Study questions: substitutions in a minibinder against a DUF3592 domain-containing protein

The target is the DUF3592 domain-containing protein from Chloracidobacterium thermophilum.

Target sequence: MAEVRSQGTLSRWRSWWQRLLGREDPEAARRRWLRQSGRIIEGEVLDIRPAGQGTLVRYRYEVASVEYESFDVVDTAGREYRYWPGQRVSIRYDRRRPSNSILD

Starting binder sequence: MKNKSAKKLFSKLGLKDDENYEVFSPIPIEDEEGEEGILLGYVTKNGKRNYIELFDEEAEEYEDDLEELFEEYLQ

In silico complex, binder last:
């Protein structure tokens, strides 16, 4: 039994997670809502980088002549090279707050 | 305002944008070496959603601030 679990990193995040017990994680709720109700628009990937088992993708899109820039951390499951700068991608965004978005 | 803890933390980290009006979205992440960290999303005044990352020493140094931010974020 190593002291890795007592180093605090896992304890910090487990403690935070335990405080969510009985409540939905707001980020999970945001993503779910966008997947179900977000408007779809085409955007462009600005850059990518690995983020553990996922990929952090920065992208931009235009809604009603206004440019937005955002990011999403996607679970690529070993497919982190499916995104590249300049790639056209589908984005789901919140009509009432278009900066609020995810990759489709 | 719910942004008080986030503004305090971001000021300590060198972000000088007093105009962050959105709820910050903490996301657990790992770097390529498997080190655990936290990604903090924020929206700038001109409507861009951006992020910062805290790993290892920074996450530990600001642990109390992160706890306050999480409490506000959950409300």
């Amino acid at each position: 039994m190593a002291e890795v679990r007592s180093q605090g990193t896992l304890s910090r995040w487990r403690s935070w997670w335990q405080r969510l017990l009985g409540r939905e994680d707001p980020e999970a709720a945001r993503r779910r809502w966008l997947r179900q109700s977000g408007r779809i628009i085409e955007g462009e990937v600005l850059d990518i980088r690995p983020a553990g088992q996922g990929t952090l993708v920065r992208y931009r899109y235009e809604v009603a002549s206004v440019e937005y820039e955002s990011f999403d951390v996607v679970d690529t499951a070993g497919r982190e090279y499916r995104y590249w700068p300049g790639q056209r991608v589908s984005i789901r965004y919140d009509r009432r707050r278009p900066s609020n978005s995810i990759l489709d | 305002m719910k942004n008080k803890s986030a503004k305090k933390l971001f000021s300590k980290l060198g972000l000088k944008d007093d105009e962050n009006y959105e709820v910050f979205s903490p996301i657990p992440i790992e770097d390529e070496e498997g080190e655990e960290g936290i990604l903090l999303g924020y929206v700038t005044k001109n409507g861009k959603r951006n992020y910062i990352e805290l790993f290892d020493e920074e996450a530990e140094e600001y642990e109390d601030d992160l706890e306050e931010l999480f409490e506000e974020y959950l409300q």

All structures here, and every gain, loss or absence of change, are computational estimates, not measurements.

Mutant 1. The incumbent, meaning the best design so far, is the starting binder. The substitution is glutamate 32 to tryptophan, in a binder loop. The model cannot place the incumbent reliably on the target, so whatever Glu32 touches is unknown. Does swapping a charged side chain for a large aromatic one help? Result: The substitution is predicted to leave binding essentially unchanged, and the incumbent stays. The mutant cannot be placed reliably either, so there are no contacts from which to argue a reason.

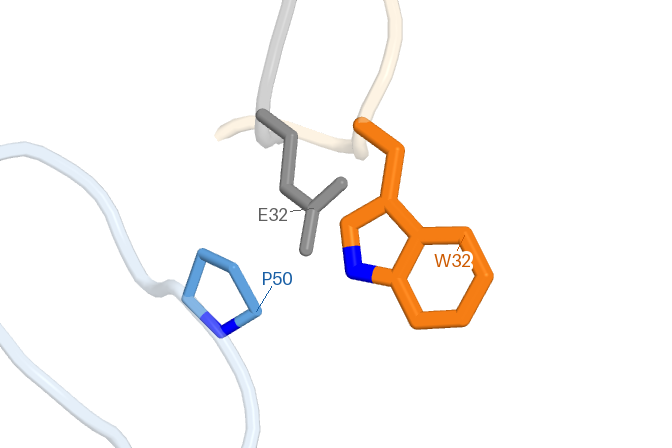
Close-up of glutamate 32 to tryptophan, with the old side chain gray, the new one orange and the target's residue, Pro50, blue. In every panel, a dashed line is a polar contact in that particular model; the text counts only contacts that most of the models share.

Mutant 2. Two substitutions are made together in the starting binder: glutamate 22 to glycine, in a loop, and glutamate 67 to aspartate, in the second helix. The contacts of both glutamates are again unknown. One change removes a charged side chain, and the other keeps the charge but shortens its reach. What does the pair do? Result: This mutant is predicted to strengthen binding, and it becomes the incumbent with both changes. The binder can now be placed on the target, with Asp67 resting against the target's Trp16 while Gly22 has no lasting contact. Without a reliable earlier pose to compare, and with two changes at once, neither can be given the credit.

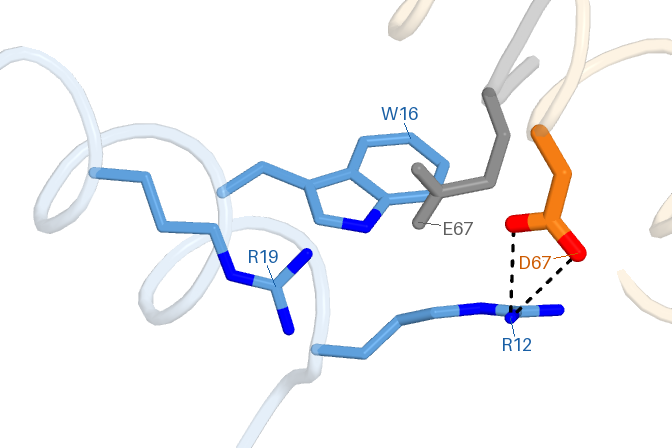
Close-up of glutamate 67 to aspartate, with the target's Arg12, Trp16 and Arg19.

Mutant 3. The substitution is aspartate 31 to tyrosine, in the binder's first strand. In the incumbent, Asp31 makes no lasting contact with the target, although its neighbor Glu30 lies against the target's Gly52. Is a large aromatic side chain worth having here? Result: No clear change in binding is predicted, so Asp31 is kept. Tyr31 does reach the target's Gly52, but three other binder contacts disappear: Glu30 with Gly52, Leu39 with Phe71, and a hydrogen bond from Tyr73 to Asp25. The new contact may simply be offset by those losses.

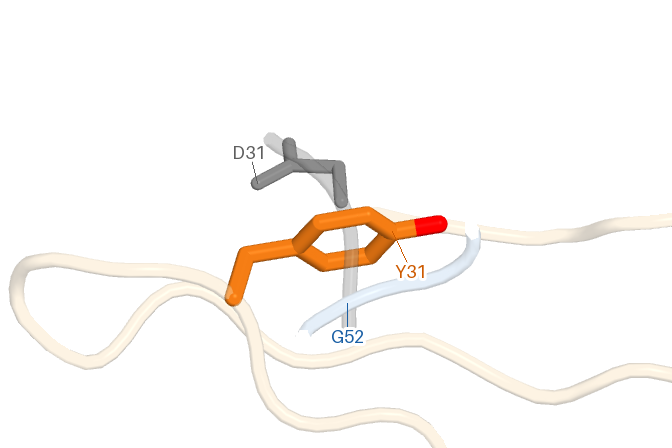
Close-up of aspartate 31 to tyrosine, with the old binder laid onto the new pose and the target's Gly52 shown.

Mutant 4. Two strand positions change: glutamate 36 to histidine and tyrosine 51 to tryptophan. Glu36 only grazes the target's Thr9 and Leu10. Tyr51 is more engaged, lying against the target's Leu56, Arg58 and Phe71. Can a bigger aromatic ring take over from tyrosine? Result: The pair is computed to be strongly unfavorable, and neither change is kept. The mutant has no reliable pose, so its contacts cannot be read. One possible reason is that tryptophan is too bulky for the space tyrosine fills, but the histidine may share the blame.

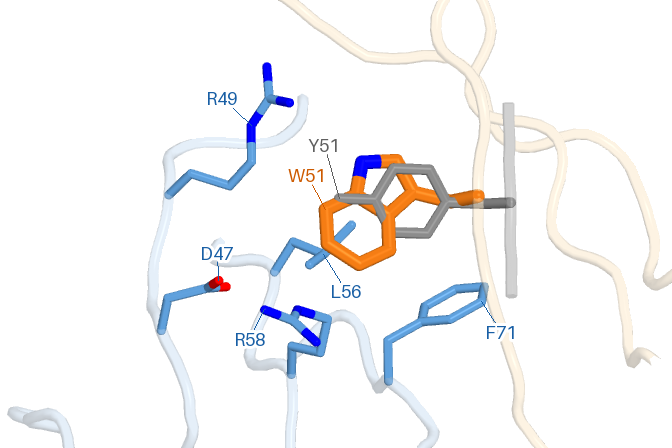
Close-up of tyrosine 51 to tryptophan, with the target's Asp47, Arg49, Leu56, Arg58 and Phe71.

Mutant 5. Here glutamate 36 becomes valine, and phenylalanine 70, in the second helix, becomes alanine. Glu36 still has only its slight contact with the target's Thr9 and Leu10, whereas Phe70 sits against two target tryptophans, Trp13 and Trp16. How much depends on these two side chains? Result: A large weakening of binding is predicted, and the incumbent stands. The model again loses a dependable placement. Alanine is much smaller than phenylalanine and probably leaves the tryptophans poorly covered, though the valine was not tested separately.

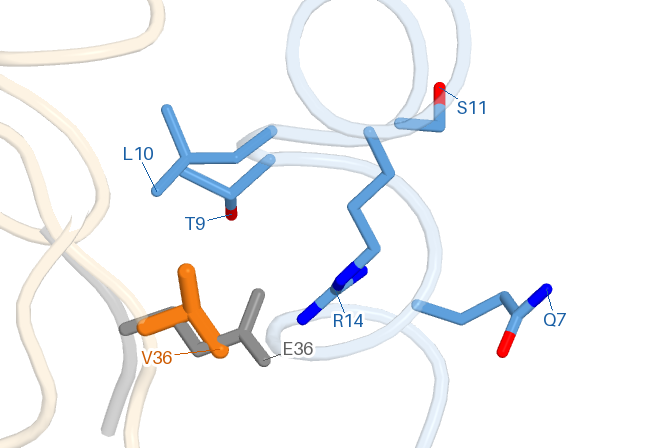
Close-up of glutamate 36 to valine, with the target's Gln7, Thr9, Leu10, Ser11 and Arg14.

Mutant 6. Aspartate 31 to tyrosine returns, now joined by alanine 59 to leucine in the second helix. Asp31 has no lasting contact in the incumbent, and Ala59 just brushes the target's Trp13. Does the company of leucine alter the verdict on tyrosine? Result: Together they are computed to be favorable, and both enter the incumbent. Tyr31 again meets the target's Gly52, Leu59 now lies firmly against Trp13, and the binder's Glu36 reaches Trp13 too. Glu30 and Leu39 lose their contacts with Gly52 and Phe71. Since tyrosine alone made no clear difference, the larger nonpolar leucine probably matters most, although it was never tried without the tyrosine.

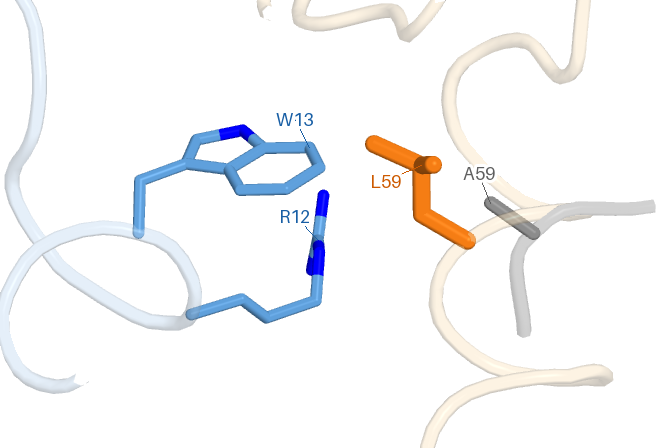
Close-up of alanine 59 to leucine, with the target's Arg12 and Trp13.

Mutant 7. A single substitution, isoleucine 38 to proline, falls in the binder's second strand. Ile38 presses its nonpolar side chain against the target's Trp13. Proline is also nonpolar, so is it an acceptable stand-in? Result: No; this one is predicted to weaken binding greatly, and Ile38 remains. No trustworthy pose survives. A likely reason is that proline is smaller and lacks the backbone N–H that other residues can offer within a strand.

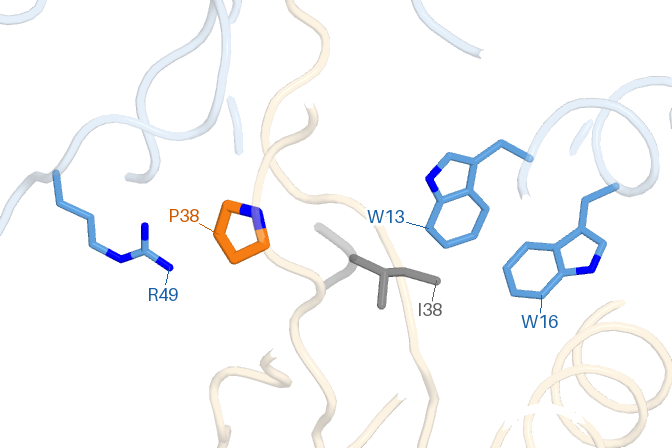
Close-up of isoleucine 38 to proline, laid onto the earlier design's pose, with the target's Trp13, Trp16 and Arg49.

Mutant 8. The substitution is glutamate 71 to aspartate, in the second helix. Glu71 forms a salt bridge with the target's Arg19 and lies along it. Aspartate carries the same charge on a shorter side chain. Does the length matter? Result: Binding is predicted to be much the same, and the incumbent keeps its glutamate. Asp71 retains the salt bridge with the target's Arg19 but not the broader contact, and the binder's Asp67 no longer rests against Trp16. The preserved negative charge is probably why so little changes.

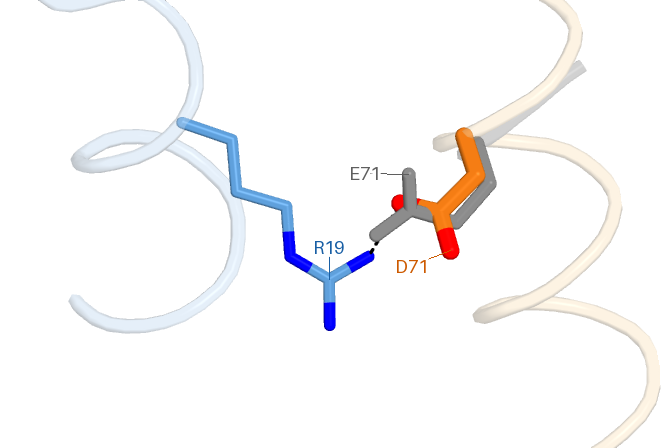
Close-up of glutamate 71 to aspartate, with the target's Arg19.

Mutant 9. Two substitutions exchange opposite kinds of side chain: glutamate 30 to valine in the first strand, and leucine 59 to glutamate in the second helix. Glu30 has only light contact with the target's Gly52 and Gln53, while Leu59 lies against Trp13. What follows from the exchange? Result: The mutant is computed to be highly unfavorable, and it is set aside. It cannot be placed with any assurance. Putting a charge where a nonpolar side chain met tryptophan is the likelier fault, but the pair was not separated.

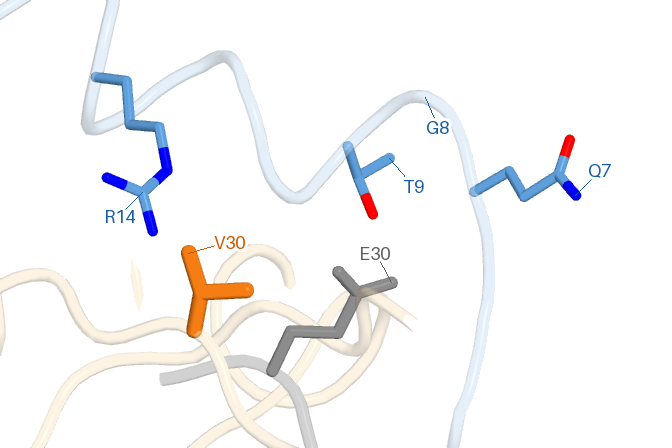
Close-up of glutamate 30 to valine, with the target's Gln7, Gly8, Thr9 and Arg14.

Mutant 10. Both changes lie in the second strand: glutamate 36 to isoleucine and leucine 39 to methionine. In the present incumbent, Glu36 lies against the target's Trp13 and hydrogen-bonds to it, and Leu39 touches Leu56. Would two nonpolar side chains serve better? Result: They are predicted to weaken binding, so neither is adopted. Ile36 touches the target's Leu10 and Trp13, and Met39 touches Leu56 and Val73, so nonpolar contact is not lacking. What has gone is the hydrogen bond to Trp13, which isoleucine's nonpolar side chain cannot make. That may be part of the answer.

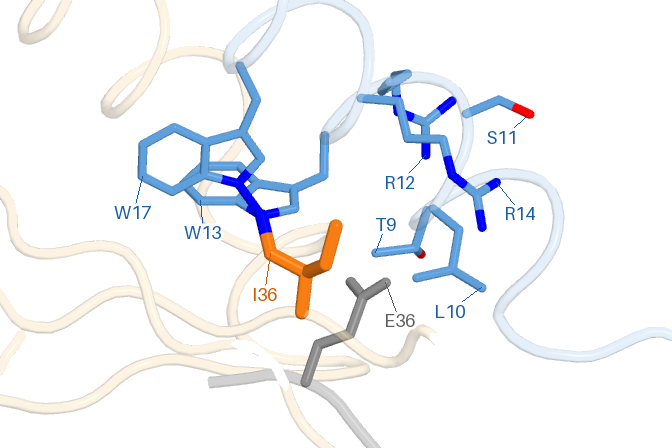
Close-up of glutamate 36 to isoleucine, with the target's Thr9, Leu10, Ser11, Arg12, Trp13, Arg14 and Trp17.

Mutant 11. Four substitutions arrive together: serine 25 to asparagine in a loop, proline 28 to leucine in the first strand, leucine 39 to tryptophan in the second strand, and aspartate 67 to methionine in the second helix. Ser25 hydrogen-bonds to the target's Glu27, Pro28 meets Trp17, Leu39 meets Leu56, and Asp67 both touches and hydrogen-bonds to Trp16. What becomes of this network? Result: Binding is predicted to be weaker, and all four are dropped. The binder also settles in a different pose. Asn25 now hydrogen-bonds to the target's Arg49, Leu28 meets Leu56, Arg58 and Phe71, Trp39 meets Arg97, and Met67 has no lasting partner. With the whole binder moved, no single change can be blamed.

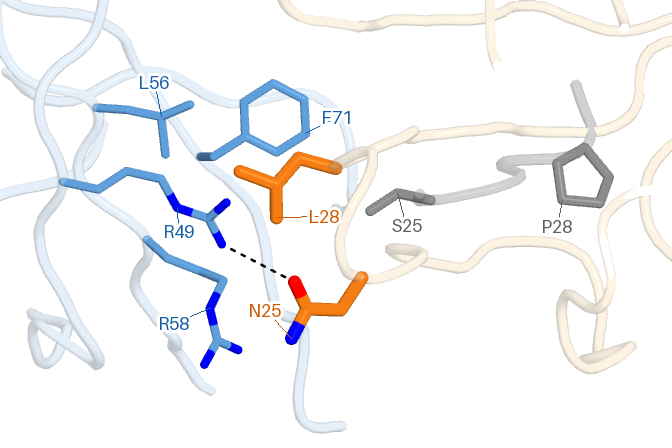
Close-up of proline 28 to leucine and serine 25 to asparagine, with the old binder laid onto the new pose and the target's Arg49, Leu56, Arg58 and Phe71.

Mutant 12. Another four: glutamate 30 to alanine, arginine 49 to tyrosine in the third strand, and, in the second helix, leucine 59 to aspartate and glutamate 60 to aspartate. Glu30 makes slight contact with the target's Gly52 and Gln53, Leu59 covers Trp13, and Glu60 forms a salt bridge with Arg12. The binder's Arg49 pairs backbone to backbone with the target's Glu69, touches Ser70, Phe71 and Ser99, and uses its side chain to hydrogen-bond to the backbone of Phe71; it also sits near the like-charged Arg30. Does relieving that repulsion pay? Result: The set is computed to be strongly unfavorable, and the incumbent is unchanged. No reliable pose remains. Aspartate 59 probably hurts by setting a charge against Trp13, but the four effects cannot be told apart.

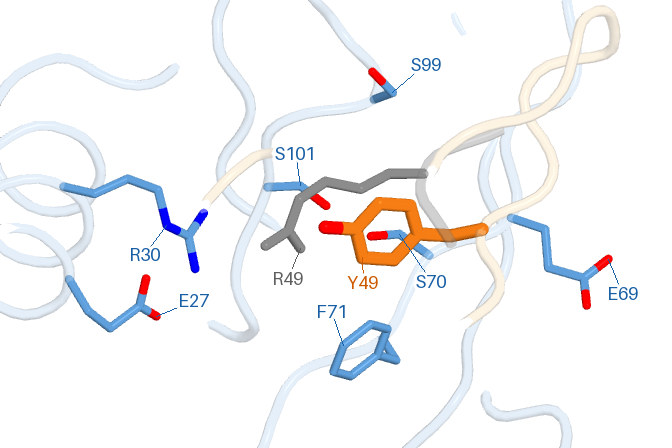
Close-up of arginine 49 to tyrosine, with the target's Glu27, Arg30, Glu69, Ser70, Phe71, Ser99 and Ser101.

Mutant 13. The substitutions are tyrosine 21 to phenylalanine in a loop, tyrosine 51 to histidine in the third strand, and aspartate 67 to glutamate and leucine 74 to alanine in the second helix. Tyr21 hydrogen-bonds through its backbone to the target's Arg97. Tyr51 hydrogen-bonds to Arg49 and touches Leu56 and Phe71. Asp67 touches and hydrogen-bonds to Trp16, and Leu74 covers Arg19, Leu20, Arg23 and Pro26 while its backbone hydrogen-bonds to Arg23. How well do these replacements cope? Result: Weaker binding is predicted, and the incumbent holds. Phe21 merely grazes the target's Arg97, His51 and Glu67 keep their nonpolar partners but lose their hydrogen bonds, and Ala74 keeps only its backbone bond. Tyr73 also loses a hydrogen bond to the backbone of Glu27. New contacts from Glu36 to Arg14 and from Leu39 to Phe71 evidently do not compensate. Alanine's small size plausibly accounts for the lost cover at 74, but the share of each change is unknown.

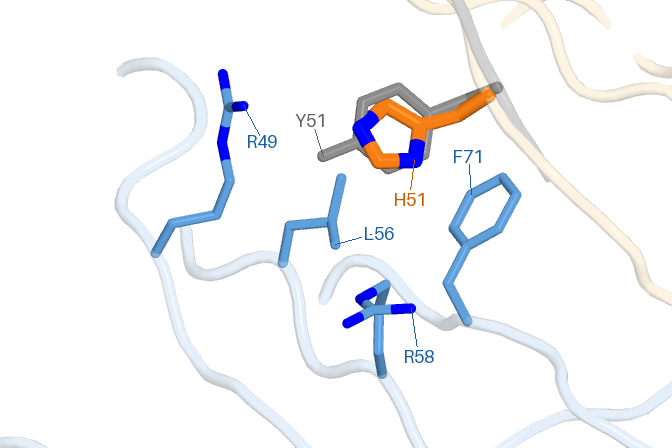
Close-up of tyrosine 51 to histidine, with the target's Arg49, Leu56, Arg58 and Phe71.

Mutant 14. Isoleucine 38 to aspartate, in the second strand, is paired with aspartate 67 to serine in the second helix. Ile38 lies against the target's Trp13, and Asp67 touches Trp16 and hydrogen-bonds to it. What happens when one position gains a charge and the other loses one? Result: Binding is predicted to suffer badly, and both original residues stay. The model finds no dependable placement. A charged aspartate is a poor replacement for a nonpolar side chain facing tryptophan, which may be the main cause, though serine could contribute.

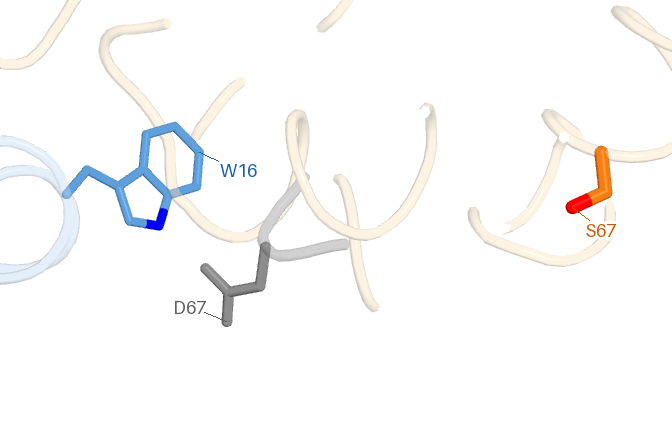
Close-up of aspartate 67 to serine, laid onto the earlier design's pose, with the target's Trp16.

Mutant 15. One substitution, glycine 41 to valine, is made in the second strand. Gly41 has no side chain and only skims the target's Phe71. Is there anything to gain by filling this spot? Result: The substitution is computed to be favorable, and Val41 joins the incumbent. It now lies squarely against the target's Phe71. Two binder contacts are given up, Glu36 with Trp13 and Leu74 with Arg23. Because this is a single change, the gain belongs to valine, probably through added nonpolar contact with the aromatic ring.

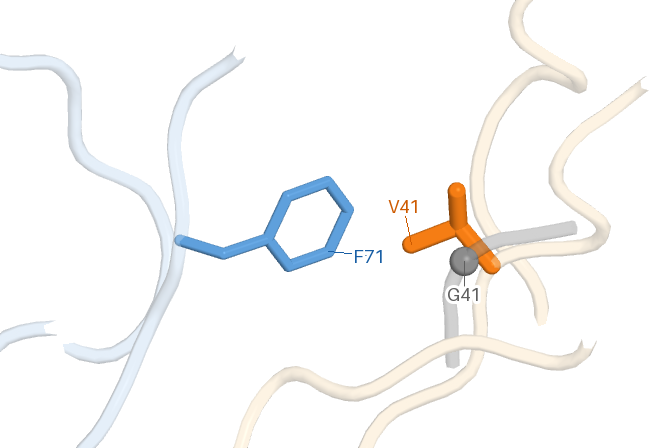
Close-up of glycine 41 to valine, with the target's Phe71.

Mutant 16. Asparagine 3 to isoleucine, in a loop, is combined with asparagine 50 to lysine in the third strand. Asn3 has no lasting contact with the target, and Asn50 only skims Phe71. Can changes at such lightly engaged positions matter? Result: The pair is predicted to weaken binding and is not carried forward. Yet Ile3 still has no lasting partner, and Lys50 skims Phe71 as asparagine did. Elsewhere, Glu36 regains the target's Trp13, and the binder's Lys48 is no longer close to the like-charged Arg58. The contacts do not explain the result.

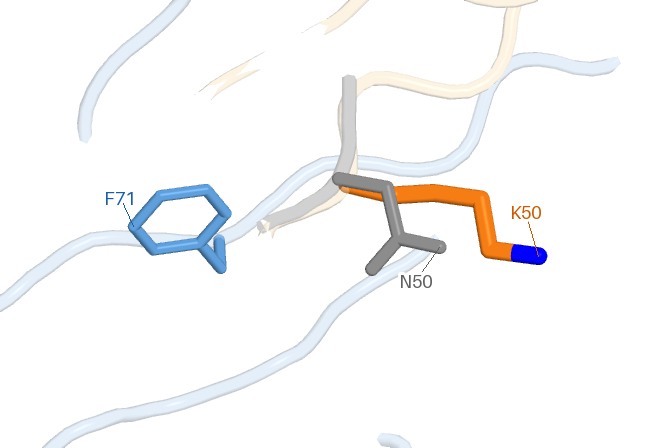
Close-up of asparagine 50 to lysine, with the target's Phe71.

Mutant 17. Four substitutions come at once: valine 23 to asparagine, serine 25 to proline and glutamate 33 to asparagine, all in loops, and phenylalanine 70 to leucine in the second helix. Val23 and Glu33 have no lasting contacts. Ser25 lightly touches the target's Pro26 and Glu27, while Phe70 covers Trp13, Trp16 and Trp17. Does the set help or harm? Result: It is predicted to strengthen binding, and all four become part of the incumbent. Asn23 hydrogen-bonds through its backbone to the target's Arg97, Pro25 makes fuller contact with Pro26 and Glu27, and Leu70 lies against Trp16, Arg19 and Leu20. Asn33 still touches nothing lasting. The binder's Pro26 and Ile38 now reach Trp16, and Glu60 reaches Arg12, while Arg49 loses Ser99 and Glu63 loses Arg12. Leucine is still a sizeable nonpolar side chain, which may be why it is tolerated at 70, but the gain cannot be assigned to any one change.

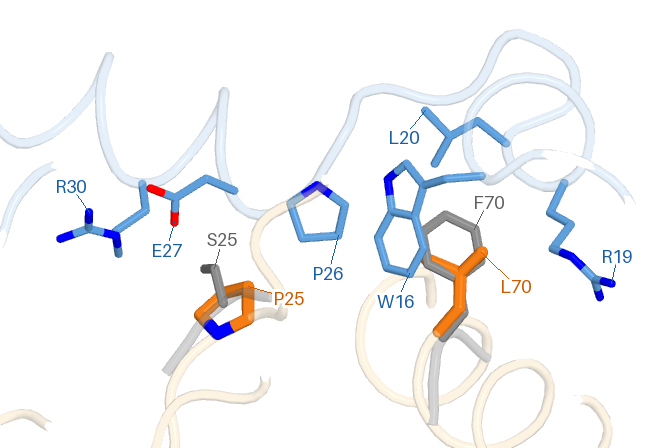
Close-up of phenylalanine 70 to leucine and serine 25 to proline, with the old binder laid onto the new pose and the target's Trp16, Arg19, Leu20, Pro26, Glu27 and Arg30.

Mutant 18. Proline 28 to serine, in the first strand, accompanies leucine 59 to alanine in the second helix, which restores the starting residue there. Pro28 lies against the target's Trp16 and Trp17, and Leu59 against Trp13. How much do these two contacts count? Result: Their joint replacement is computed to be very unfavorable, and the incumbent is retained. The pose is no longer reliable. Both new side chains are small, and serine is polar as well, so the target's tryptophans probably lose nonpolar cover. Which loss costs more is unknown.

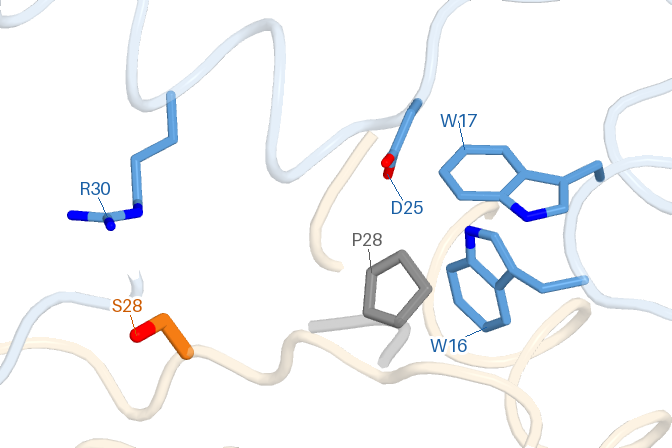
Close-up of proline 28 to serine, laid onto the earlier design's pose, with the target's Trp16, Trp17, Asp25 and Arg30.

Mutant 19. Glutamate 32 to serine, in a loop, is tested with leucine 74 to phenylalanine near the end of the second helix. Glu32 slightly touches the target's Gln53, and Leu74 covers Leu20, Arg23 and Pro26. Does a larger nonpolar side chain improve that cover? Result: The mutant is predicted to weaken binding, and neither change is accepted. Ser32 touches Gln53 as slightly as before. Phe74 keeps Arg23 and Pro26, with a backbone hydrogen bond to Arg23, but loses Leu20. Glu60, Glu63 and Leu70 also lose contacts with Arg12, Arg19 and Arg19 respectively. The bulkier ring may fit less well beside Leu20, though the serine was not tested apart.

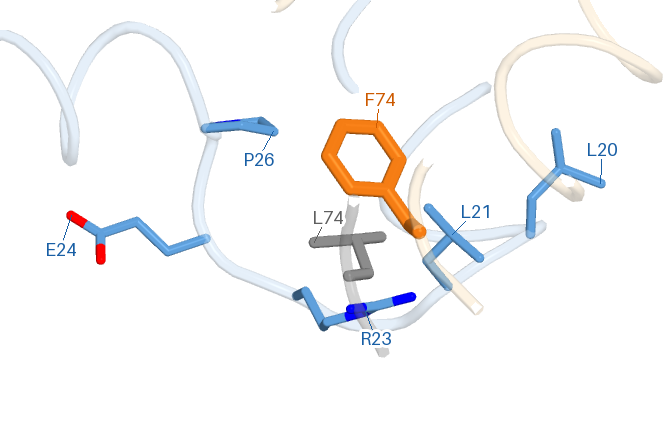
Close-up of leucine 74 to phenylalanine, with the target's Leu20, Leu21, Arg23, Glu24 and Pro26.

The overall best is therefore the incumbent formed at mutant 17, predicted to bind far better than the starting binder.

Final binder sequence: MKNKSAKKLFSKLGLKDDENYGNFPPIPIEYENGEEGILLVYVTKNGKRNYIELFDEELEEYEDDLDELLEEYLQ

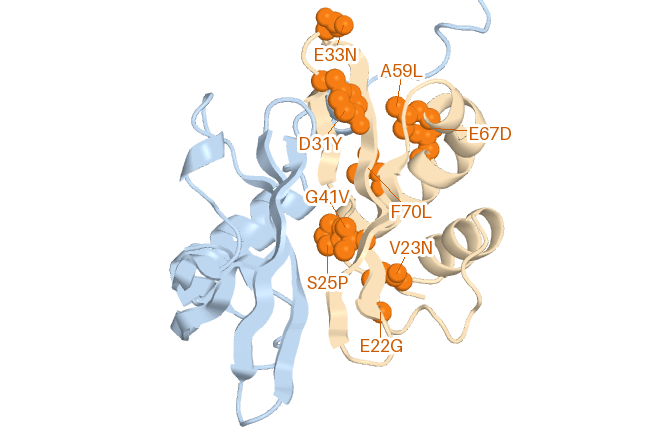
The whole final complex, with the target pale blue, the binder pale orange and the side chains that differ from the start as orange spheres.

What does this target want from a binder? The predictions favor nonpolar cover over its tryptophans. Binder positions 28, 38, 59 and 70 do this work against Trp13, Trp16 and Trp17. Proline suits 28, isoleucine 38 and leucine 59, while 70 accepts leucine or phenylalanine. Charge at 38 or 59, and alanine at 59 or 70, appear only in mutants with large predicted losses, though always beside other changes. Proline at 38 fails on its own.

A second nonpolar patch surrounds the target's Leu56 and Phe71. Valine at 41 is the clearest single gain, and tyrosine at 51 adds a hydrogen bond to the target's Arg49; tryptophan and histidine there both came with predicted losses, in mixed sets. At 74, leucine is favored over alanine and phenylalanine, with the same caution. Arginine at 49 is worth keeping for its bonds to the target's strand, despite the nearby Arg30.

The target's arginines call for acids. In the final model, Glu53, Glu63, Asp67 and Glu71 form salt bridges with the target's Arg49, Arg19, Arg19 and Arg23 respectively, and Glu60 lies against Arg12. At 71, aspartate serves about as well as glutamate. Glutamate at 36 is also best left alone, since histidine, valine and isoleucine all appeared in weaker mutants, never by themselves.

The predictions therefore advise against charge facing the tryptophans, small side chains where broad cover is needed, and proline within the second strand. They also counsel modesty: new contacts did not always bring a gain, and one loss had no visible cause.